# Mutating an antibody against a Curtobacterium helix-turn-helix protein

The target is a helix-turn-helix domain-containing protein from Curtobacterium.

Target sequence: MTVDAPMKTELPSPRLRRLLTLAETADALRKNESQLRWMIQQKTAPPHAKVGGRIYFDADLLAAWLDEQFEASA

Starting antibody Fv (H: and L: mark its heavy and light chains, each numbered sequentially; target residues have no prefix): VH: EVQLVESGGGLVQPGGSLRLSCAASGFRIILGPMHWVRQAPGKGLEWVASIQAYNGETYYADSVKGRFTISADTSKNTAYLQMNSLRAEDTAVYYCARIKLDIFDIGNTSLAYWGQGTLVTVSS VL: DIQMTQSPSSLSASVGDRVTITCRASQDIGDLLAWYQQKPGKAPKLLIYSASSLASGVPSRFSGSRSGTDFTLTISSLQPEDFATYYCQQFDIDTGMYTFGQGTKVEIK

Computed backbone of the complex, before any changes:
Amino acid sequence: MTVDAPMKTELPSPRLRRLLTLAETADALRKNESQLRWMIQQKTAPPHAKVGGRIYFDADLLAAWLDEQFEASA
Amino acid sequence: EVQLVESGGGLVQPGGSLRLSCAASGFRIILGPMHWVRQAPGKGLEWVASIQAYNGETYYADSVKGRFTISADTSKNTAYLQMNSLRAEDTAVYYCARIKLDIFDIGNTSLAYWGQGTLVTVSS
Amino acid sequence: DIQMTQSPSSLSASVGDRVTITCRASQDIGDLLAWYQQKPGKAPKLLIYSASSLASGVPSRFSGSRSGTDFTLTISSLQPEDFATYYCQQFDIDTGMYTFGQGTKVEIK
Repeated sequence: MTVDAPMKTELPSPRLRRLLTLAETADALRKNESQLRWMIQQKTAPPHAKVGGRIYFDADLLAAWLDEQFEASA
Repeated sequence: EVQLVESGGGLVQPGGSLRLSCAASGFRIILGPMHWVRQAPGKGLEWVASIQAYNGETYYADSVKGRFTISADTSKNTAYLQMNSLRAEDTAVYYCARIKLDIFDIGNTSLAYWGQGTLVTVSS
Repeated sequence: DIQMTQSPSSLSASVGDRVTITCRASQDIGDLLAWYQQKPGKAPKLLIYSASSLASGVPSRFSGSRSGTDFTLTISSLQPEDFATYYCQQFDIDTGMYTFGQGTKVEIK
């Protein structure tokens, strides 16, 4: 028995975004969670989003955020 | 080297519209908030608006709410200020500005980088 | 909204004088206050951030201090290049809004 399914236009596969929790991000920055929450309130933190009541950071944007701070020493 | 270059200023009639651009280089605008600050001739500084480009959050001074829209295009590394329903009191030099990202100094919300400004004149 | 009252609006001083400029916030803003210098025809330049921290490249004759909601910019020994207008500026973490003081024009006698 063959199943004749209509040909579906191929969609790009969604990429799994690497996410860091607040705790993981604070650790990566050698800060504590209170310091990182303070940065969030001041609007000076790395790019982040609240998803399901929890705060997450995009790992690639965090890396770029750090890179900006280390490349300016010339 | 960090640079901010404003453009789009000019002469416009009251009630008209104008769009300002702030082209950034030496940093990515997705990583930190962008600001517009204005200064009327012979007057002090007035903060106008800010945007966090990564999520689209915007903030406005009461004097411009409902008339001005800040936006960003991260692919062009450029922030914009769309100004509608312009009034004579909107006449000013418009600066864009940005904080310095500094993990070693997390209390710093100050505007460390400034462009040289673009003049907007609202006159009949 | 937070209002910033800056005083004096102008002053004249001689080279070598100690100059003091104050800003008062209408409510508690913690240390979220900055000081800027602006010369005619130029963009503002950051001098002091977080009430008392000296920005990079700013001469040590500039200092900032806080007492409650009163903030002070001090120039310990005024130099000819310090002729400028000075602005304080606060950030309100609750609203995301910035507010500048009205400015202080410093004139060299």

All structures and binding outcomes here come from computation, not measurement.

## 1. H:Arg28 and H:Ile103

The first mutant changes H:arginine 28 to tryptophan and H:isoleucine 103 to leucine, and predicted binding is weaker. H:Ile103, in CDR-H3, nestles against Leu29, Lys31, Met39, Trp65 and Gln69, while its backbone hydrogen-bonds to Lys31 and Gln69. Leucine, branched differently, keeps those bonds but stops packing against Met39 and Gln69. Position 28 only grazes the target either way.

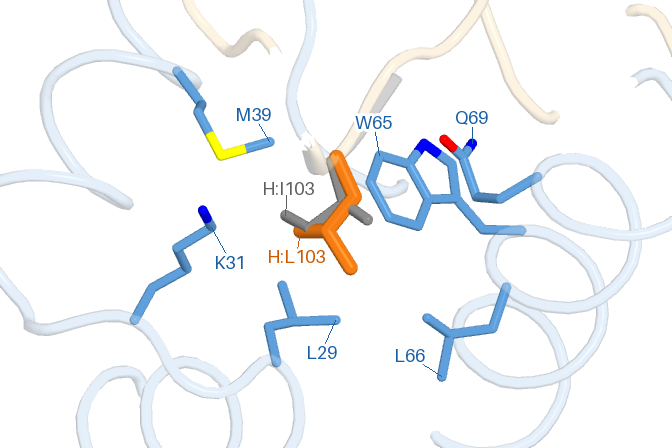
H:isoleucine 103 to leucine beside Leu29, Met39 and Trp65, with the old side chain gray, the new one orange and target residues blue. These views use one predicted model apiece and draw its polar contacts as dashes; the text counts only contacts that most of the models share.

## 2. H:Ile103 and H:Asn108

With H:isoleucine 103 to threonine and H:asparagine 108 to alanine, predicted affinity is much lower. Threonine adds a hydrogen bond to Gln69 but packs only against Leu29 and Trp65, and neighboring H:Phe104 loses Phe70. A small polar residue probably underfills this largely hydrophobic site. Position 108 just brushes Thr44, as before.

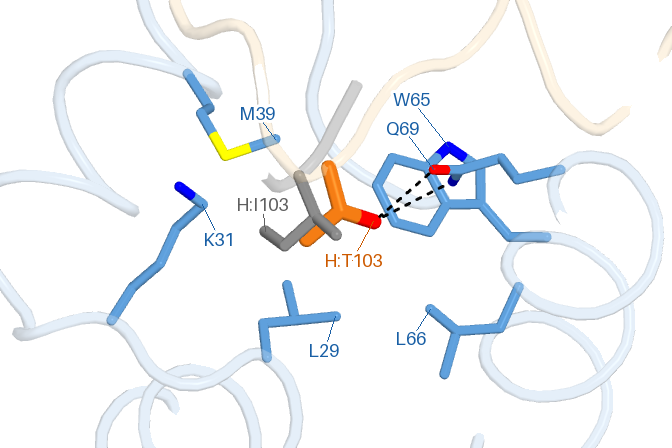
H:isoleucine 103 to threonine among Leu29, Met39, Trp65 and Gln69.

## 3. H:Gln52, H:Leu101 and H:Thr109

Combining H:glutamine 52 to histidine, H:leucine 101 to valine and H:threonine 109 to asparagine is predicted to be harmless, but no real gain. H:Leu101 lies against Trp65, Glu68 and Gln69, and the shorter valine gives up Glu68. Histidine settles against Lys43, while asparagine trades packing on Gln42 for a hydrogen bond to its backbone. Gains and losses may cancel, and the starting sequence remains the working design.

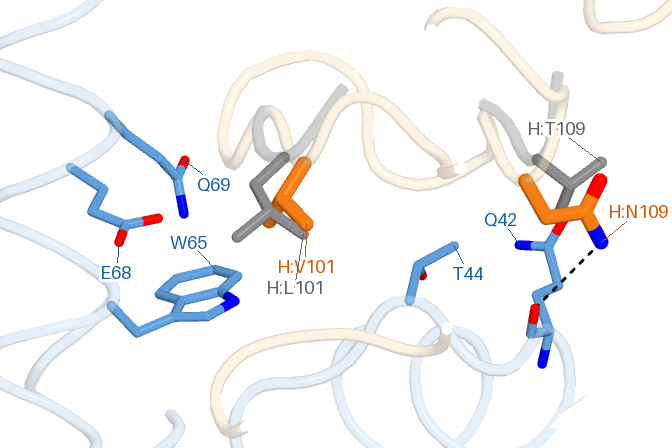
H:leucine 101 to valine and H:threonine 109 to asparagine, with Gln42, Trp65, Glu68 and Gln69.

## 4. H:Tyr59 and H:Asp102

This mutant pairs H:tyrosine 59 to threonine with H:aspartate 102 to serine, and it is more likely to bind, by the model. In CDR-H2, position 59 lets go of Lys43, which now forms a salt bridge with H:Glu57. Removing the ring may free the lysine to reach an opposite charge. Position 102 stays marginal, though its effect cannot be separated. Both mutations enter the working design.

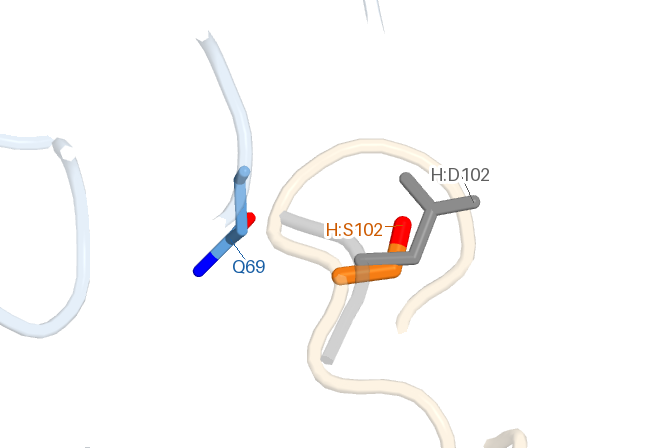
H:aspartate 102 to serine next to Gln69.

## 5. H:Ile103 and H:Asn108

H:isoleucine 103 to leucine returns alongside H:asparagine 108 to tyrosine, and the pair is disfavored by the calculation. Leucine again misses Met39. Tyrosine only skims Thr44, and the backbone of H:Gly107 loses its hydrogen bond to Gln42. Seeing Met39 drop out again suggests that shape matters at 103, as well as hydrophobicity.

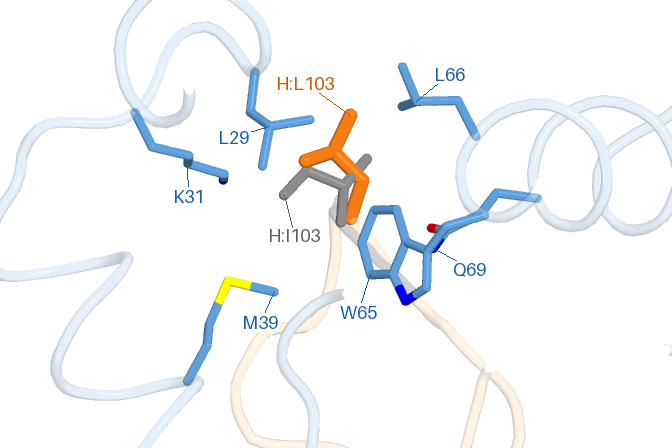
H:isoleucine 103 to leucine, shown with Lys31, Met39 and Trp65.

## 6. H:Leu31, H:Phe104 and H:Gly107

Changing H:leucine 31 to tyrosine, H:phenylalanine 104 to threonine and H:glycine 107 to tyrosine is predicted to be very harmful. The model cannot place the antibody reliably, so the new contacts are unknown. Previously, H:Leu31 in CDR-H1 rested on Ala64 and Trp65, H:Phe104 met Phe70, and H:Gly107 bonded to Gln42. Crowding or a lost aromatic contact could be responsible.

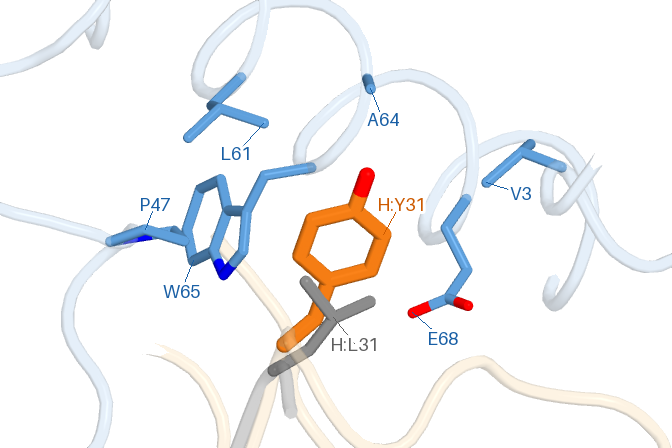
H:leucine 31 to tyrosine near Pro47, Ala64 and Trp65.

## 7. H:Ile30, H:Asn55 and H:Leu101

A mutant carrying H:isoleucine 30 to valine, H:asparagine 55 to glycine and H:leucine 101 to glycine is far less likely to bind, by the model. Again no dependable complex emerges. H:Ile30 had covered Leu61, while H:Asn55 had no stable partner. Glycine at 101 removes the side chain lying against Trp65 and may loosen CDR-H3.

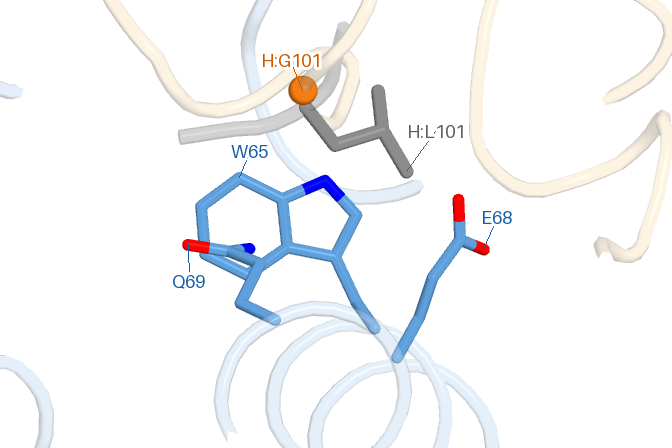
H:leucine 101 to glycine, overlaid on the earlier design's pose beside Trp65, Glu68 and Gln69.

## 8. H:Phe27, H:Ile99 and H:Ile106

After H:phenylalanine 27 to tyrosine, H:isoleucine 99 to lysine and H:isoleucine 106 to methionine, predicted binding is much weaker. Tyrosine keeps Glu68, and methionine adds Lys31 to the existing Gln35 and Met39 contacts. Lysine swaps packing on Thr44 for hydrogen bonds to the Gln42 and Lys43 backbone, while H:Leu101 stops packing against Glu68 and Gln69. The new bonds may not repay the cost of partly burying a charge.

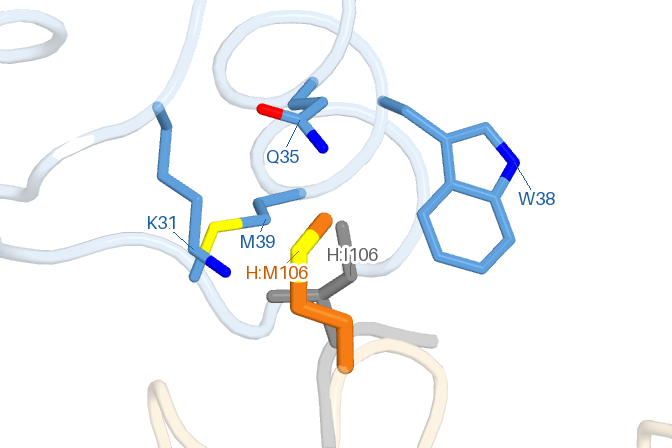
H:isoleucine 106 to methionine with Lys31, Gln35, Trp38 and Met39.

## 9. H:Arg28, H:Ile103 and H:Gly107

Together, H:arginine 28 to tryptophan, H:isoleucine 103 to tyrosine and H:glycine 107 to tyrosine are strongly disfavored by the calculation. H:Tyr103 reaches Leu66 and hydrogen-bonds to the Leu29 backbone, but loses Met39. H:Tyr107 exchanges a backbone bond to Gln42 for packing on Trp38, and H:Trp28 stays peripheral. These contacts do not readily explain so large a drop.

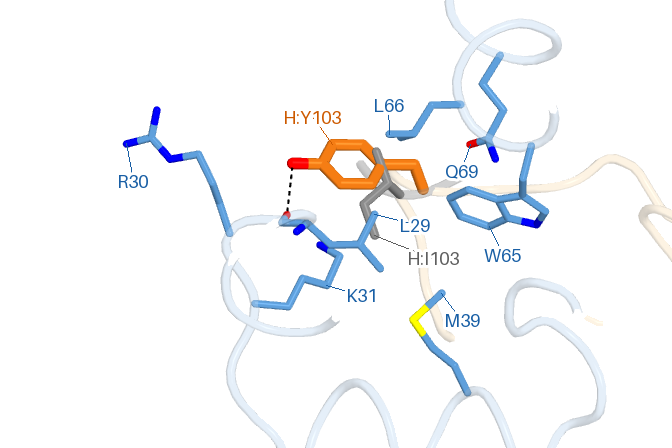
H:isoleucine 103 to tyrosine amid Leu29, Met39, Trp65 and Leu66.

## 10. H:Ser102, H:Ile103 and H:Phe104

Here the mutations are H:serine 102 to threonine, H:isoleucine 103 to threonine and H:phenylalanine 104 to leucine, and predicted affinity is far lower. Position 102 still makes only glancing contact. H:Thr103 gives up Lys31 and Met39 packing, and H:Leu104 fails to hold Phe70. The loop's backbone bonds to Lys31 and Gln69 survive, so they appear insufficient without well-fitting side chains.

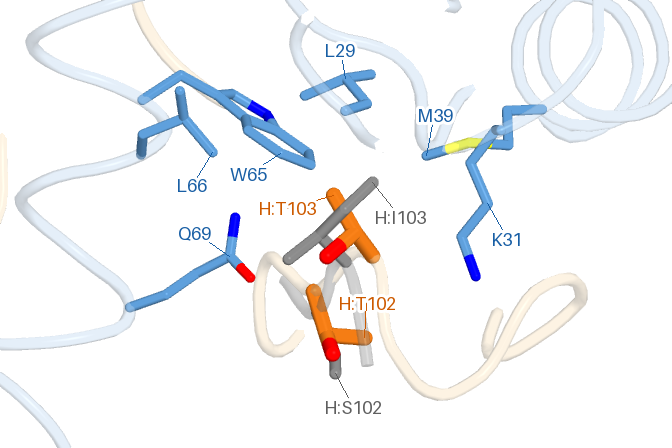
H:isoleucine 103 to threonine and H:serine 102 to threonine, near Lys31, Met39, Trp65 and Gln69.

## 11. H:Ile30 and H:Leu101

The combination of H:isoleucine 30 to methionine and H:leucine 101 to tyrosine is predicted to be harmful. Methionine only grazes Leu61, and tyrosine retains just Trp65. The salt bridge from H:Arg98 to Glu68 also disappears, although H:Arg28 and H:Leu31 pick up Glu68. The ring may be too bulky for the space leucine occupies.

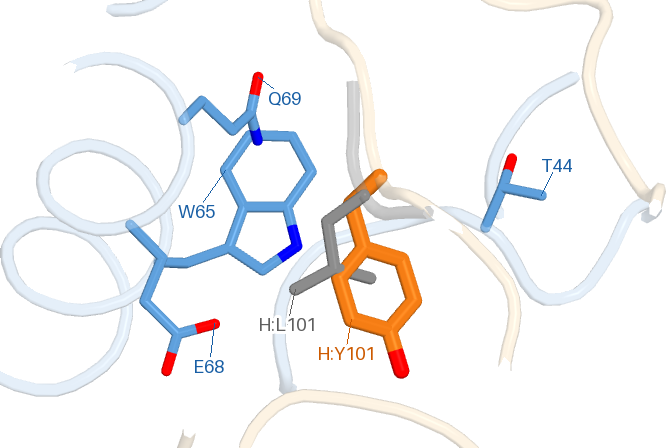
H:leucine 101 to tyrosine alongside Thr44, Trp65, Glu68 and Gln69.

## 12. H:Leu31, H:Ile103 and L:Asp94

With H:leucine 31 to alanine, H:isoleucine 103 to proline and L:aspartate 94 to alanine, the antibody is much less likely to bind, by the model. H:Ala31 keeps Ala64 and Trp65, and L:Ala94 drops only a faint Gln41 contact. Proline, lacking an amide hydrogen, loses the backbone bond to Gln69, along with packing on Lys31 and Met39. H:Phe104 also leaves Phe70, making a disturbed CDR-H3 the likeliest explanation.

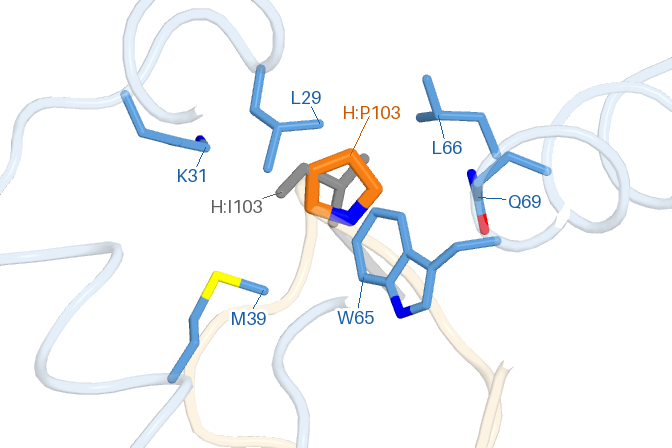
H:isoleucine 103 to proline with Lys31, Met39, Trp65 and Gln69.

## 13. H:Phe27, H:Ser102 and L:Leu32

This mutant makes H:phenylalanine 27 to valine, H:serine 102 to aspartate and L:leucine 32 to tyrosine, and predicted binding is stronger. In CDR-L1, leucine hardly reached Gln42, whereas tyrosine packs against it and hydrogen-bonds to Trp38 and Gln42. A ring tipped with a hydroxyl suits these polar groups and plausibly contributes most. H:Val27 keeps Glu68, the restored H:Asp102 stays marginal, and H:Pro33 gains Lys43. All three mutations join the working design.

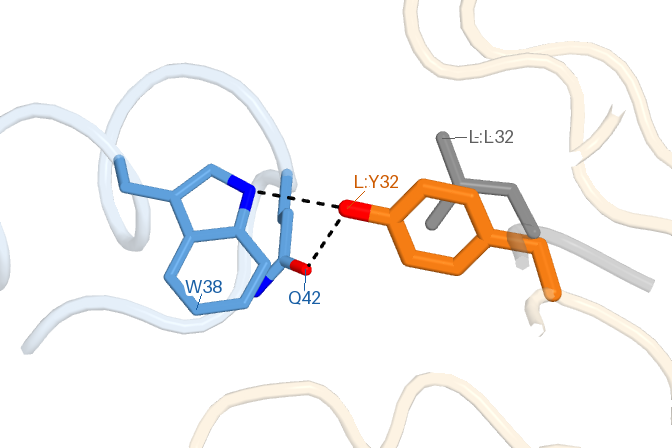
L:leucine 32 to tyrosine beside Trp38 and Gln42.

## 14. H:Leu101, H:Phe104 and H:Tyr113

Introducing H:leucine 101 to glutamate, H:phenylalanine 104 to tyrosine and H:tyrosine 113 to phenylalanine is heavily disfavored by the calculation. The placement is too uncertain to read contacts from. Glutamate would put a negative charge where leucine touched Glu68, so repulsion is plausible. The added hydroxyl at 104 could also disturb Phe70, while H:Tyr113 had merely brushed Ala72.

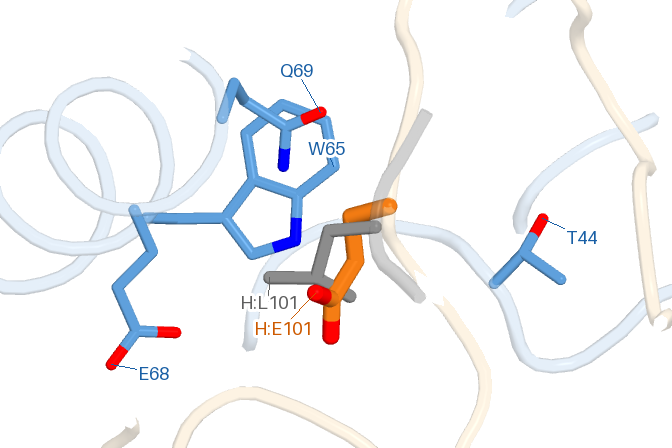
H:leucine 101 to glutamate near Trp65, Glu68 and Gln69.

## 15. H:Ile30 and L:Asp94

For H:isoleucine 30 to glycine with L:aspartate 94 to serine, predicted affinity is lower. Glycine has no side chain to cover Leu61, which probably costs hydrophobic packing. Serine loses the slight contact with Gln41, and L:Tyr32 gains packing on Trp38 but no longer hydrogen-bonds to Gln42.

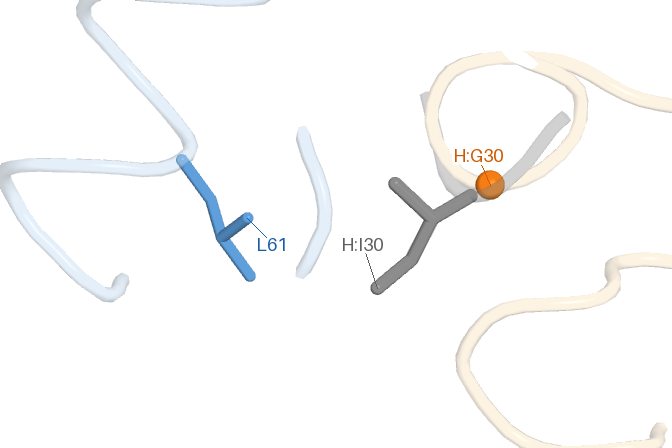
H:isoleucine 30 to glycine next to Leu61.

## 16. H:Ile30, H:Arg98 and L:Tyr32

Making H:isoleucine 30 to methionine, H:arginine 98 to lysine and L:tyrosine 32 to arginine leaves predicted binding far weaker. Methionine again sits loosely by Leu61. Lysine keeps the positive charge but not the Glu68 salt bridge, perhaps because it is shorter. L:Arg32 loses the hydrogen bonds to Trp38 and Gln42. Any of these losses could contribute.

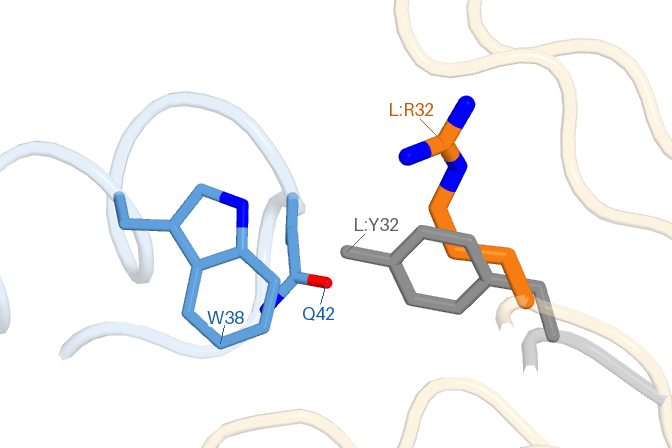
L:tyrosine 32 to arginine with Trp38 and Gln42.

## What the predictions favor

The best design is mutant 13, which differs from the start at H:Val27, H:Thr59 and L:Tyr32. Its predicted binding is much stronger than the starting antibody's, and its interface is modelled with confidence.

Final sequence: VH: EVQLVESGGGLVQPGGSLRLSCAASGVRIILGPMHWVRQAPGKGLEWVASIQAYNGETTYADSVKGRFTISADTSKNTAYLQMNSLRAEDTAVYYCARIKLDIFDIGNTSLAYWGQGTLVTVSS VL: DIQMTQSPSSLSASVGDRVTITCRASQDIGDYLAWYQQKPGKAPKLLIYSASSLASGVPSRFSGSRSGTDFTLTISSLQPEDFATYYCQQFDIDTGMYTFGQGTKVEIK

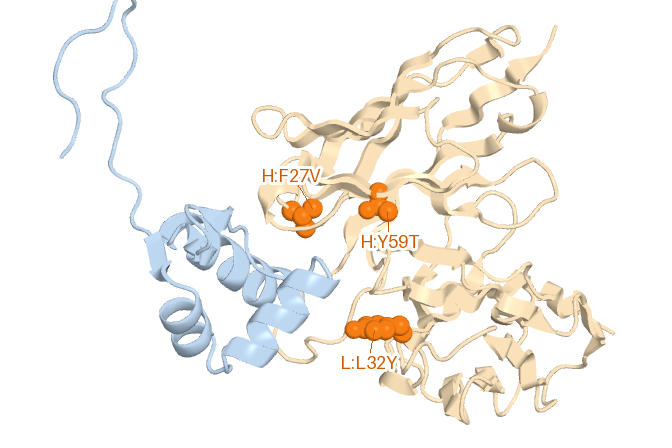
The final complex, with the target pale blue, the antibody pale orange and side chains that differ from the start as orange spheres.

Since mutations came in groups, preferences at single positions are inferences. The predictions favor a closely fitted hydrophobic CDR-H3: isoleucine at H:103 against Leu29, Met39 and Trp65, phenylalanine at H:104 against Phe70, and leucine or perhaps valine at H:101 against Trp65. H:Ile99 and H:Ile106 extend this surface to Thr44 and Met39, while H:Ile30 and H:Leu31 cover Leu61, Ala64 and Trp65.

Around that core, the model favors matched polar partners: H:Arg98 for Glu68, H:Glu57 for Lys43 with a small residue at H:59, and L:Tyr32 for Trp38 and Gln42. H:Tyr54 holds Pro47 and His48, though it is never varied.

The calculations argue against replacing H:Ile103 even with leucine, putting charges at H:99 or H:101, using glycine at H:30 or H:101, and adding tyrosine at H:101 or H:107. New hydrogen bonds in CDR-H3 do not appear to make up for lost hydrophobic fit.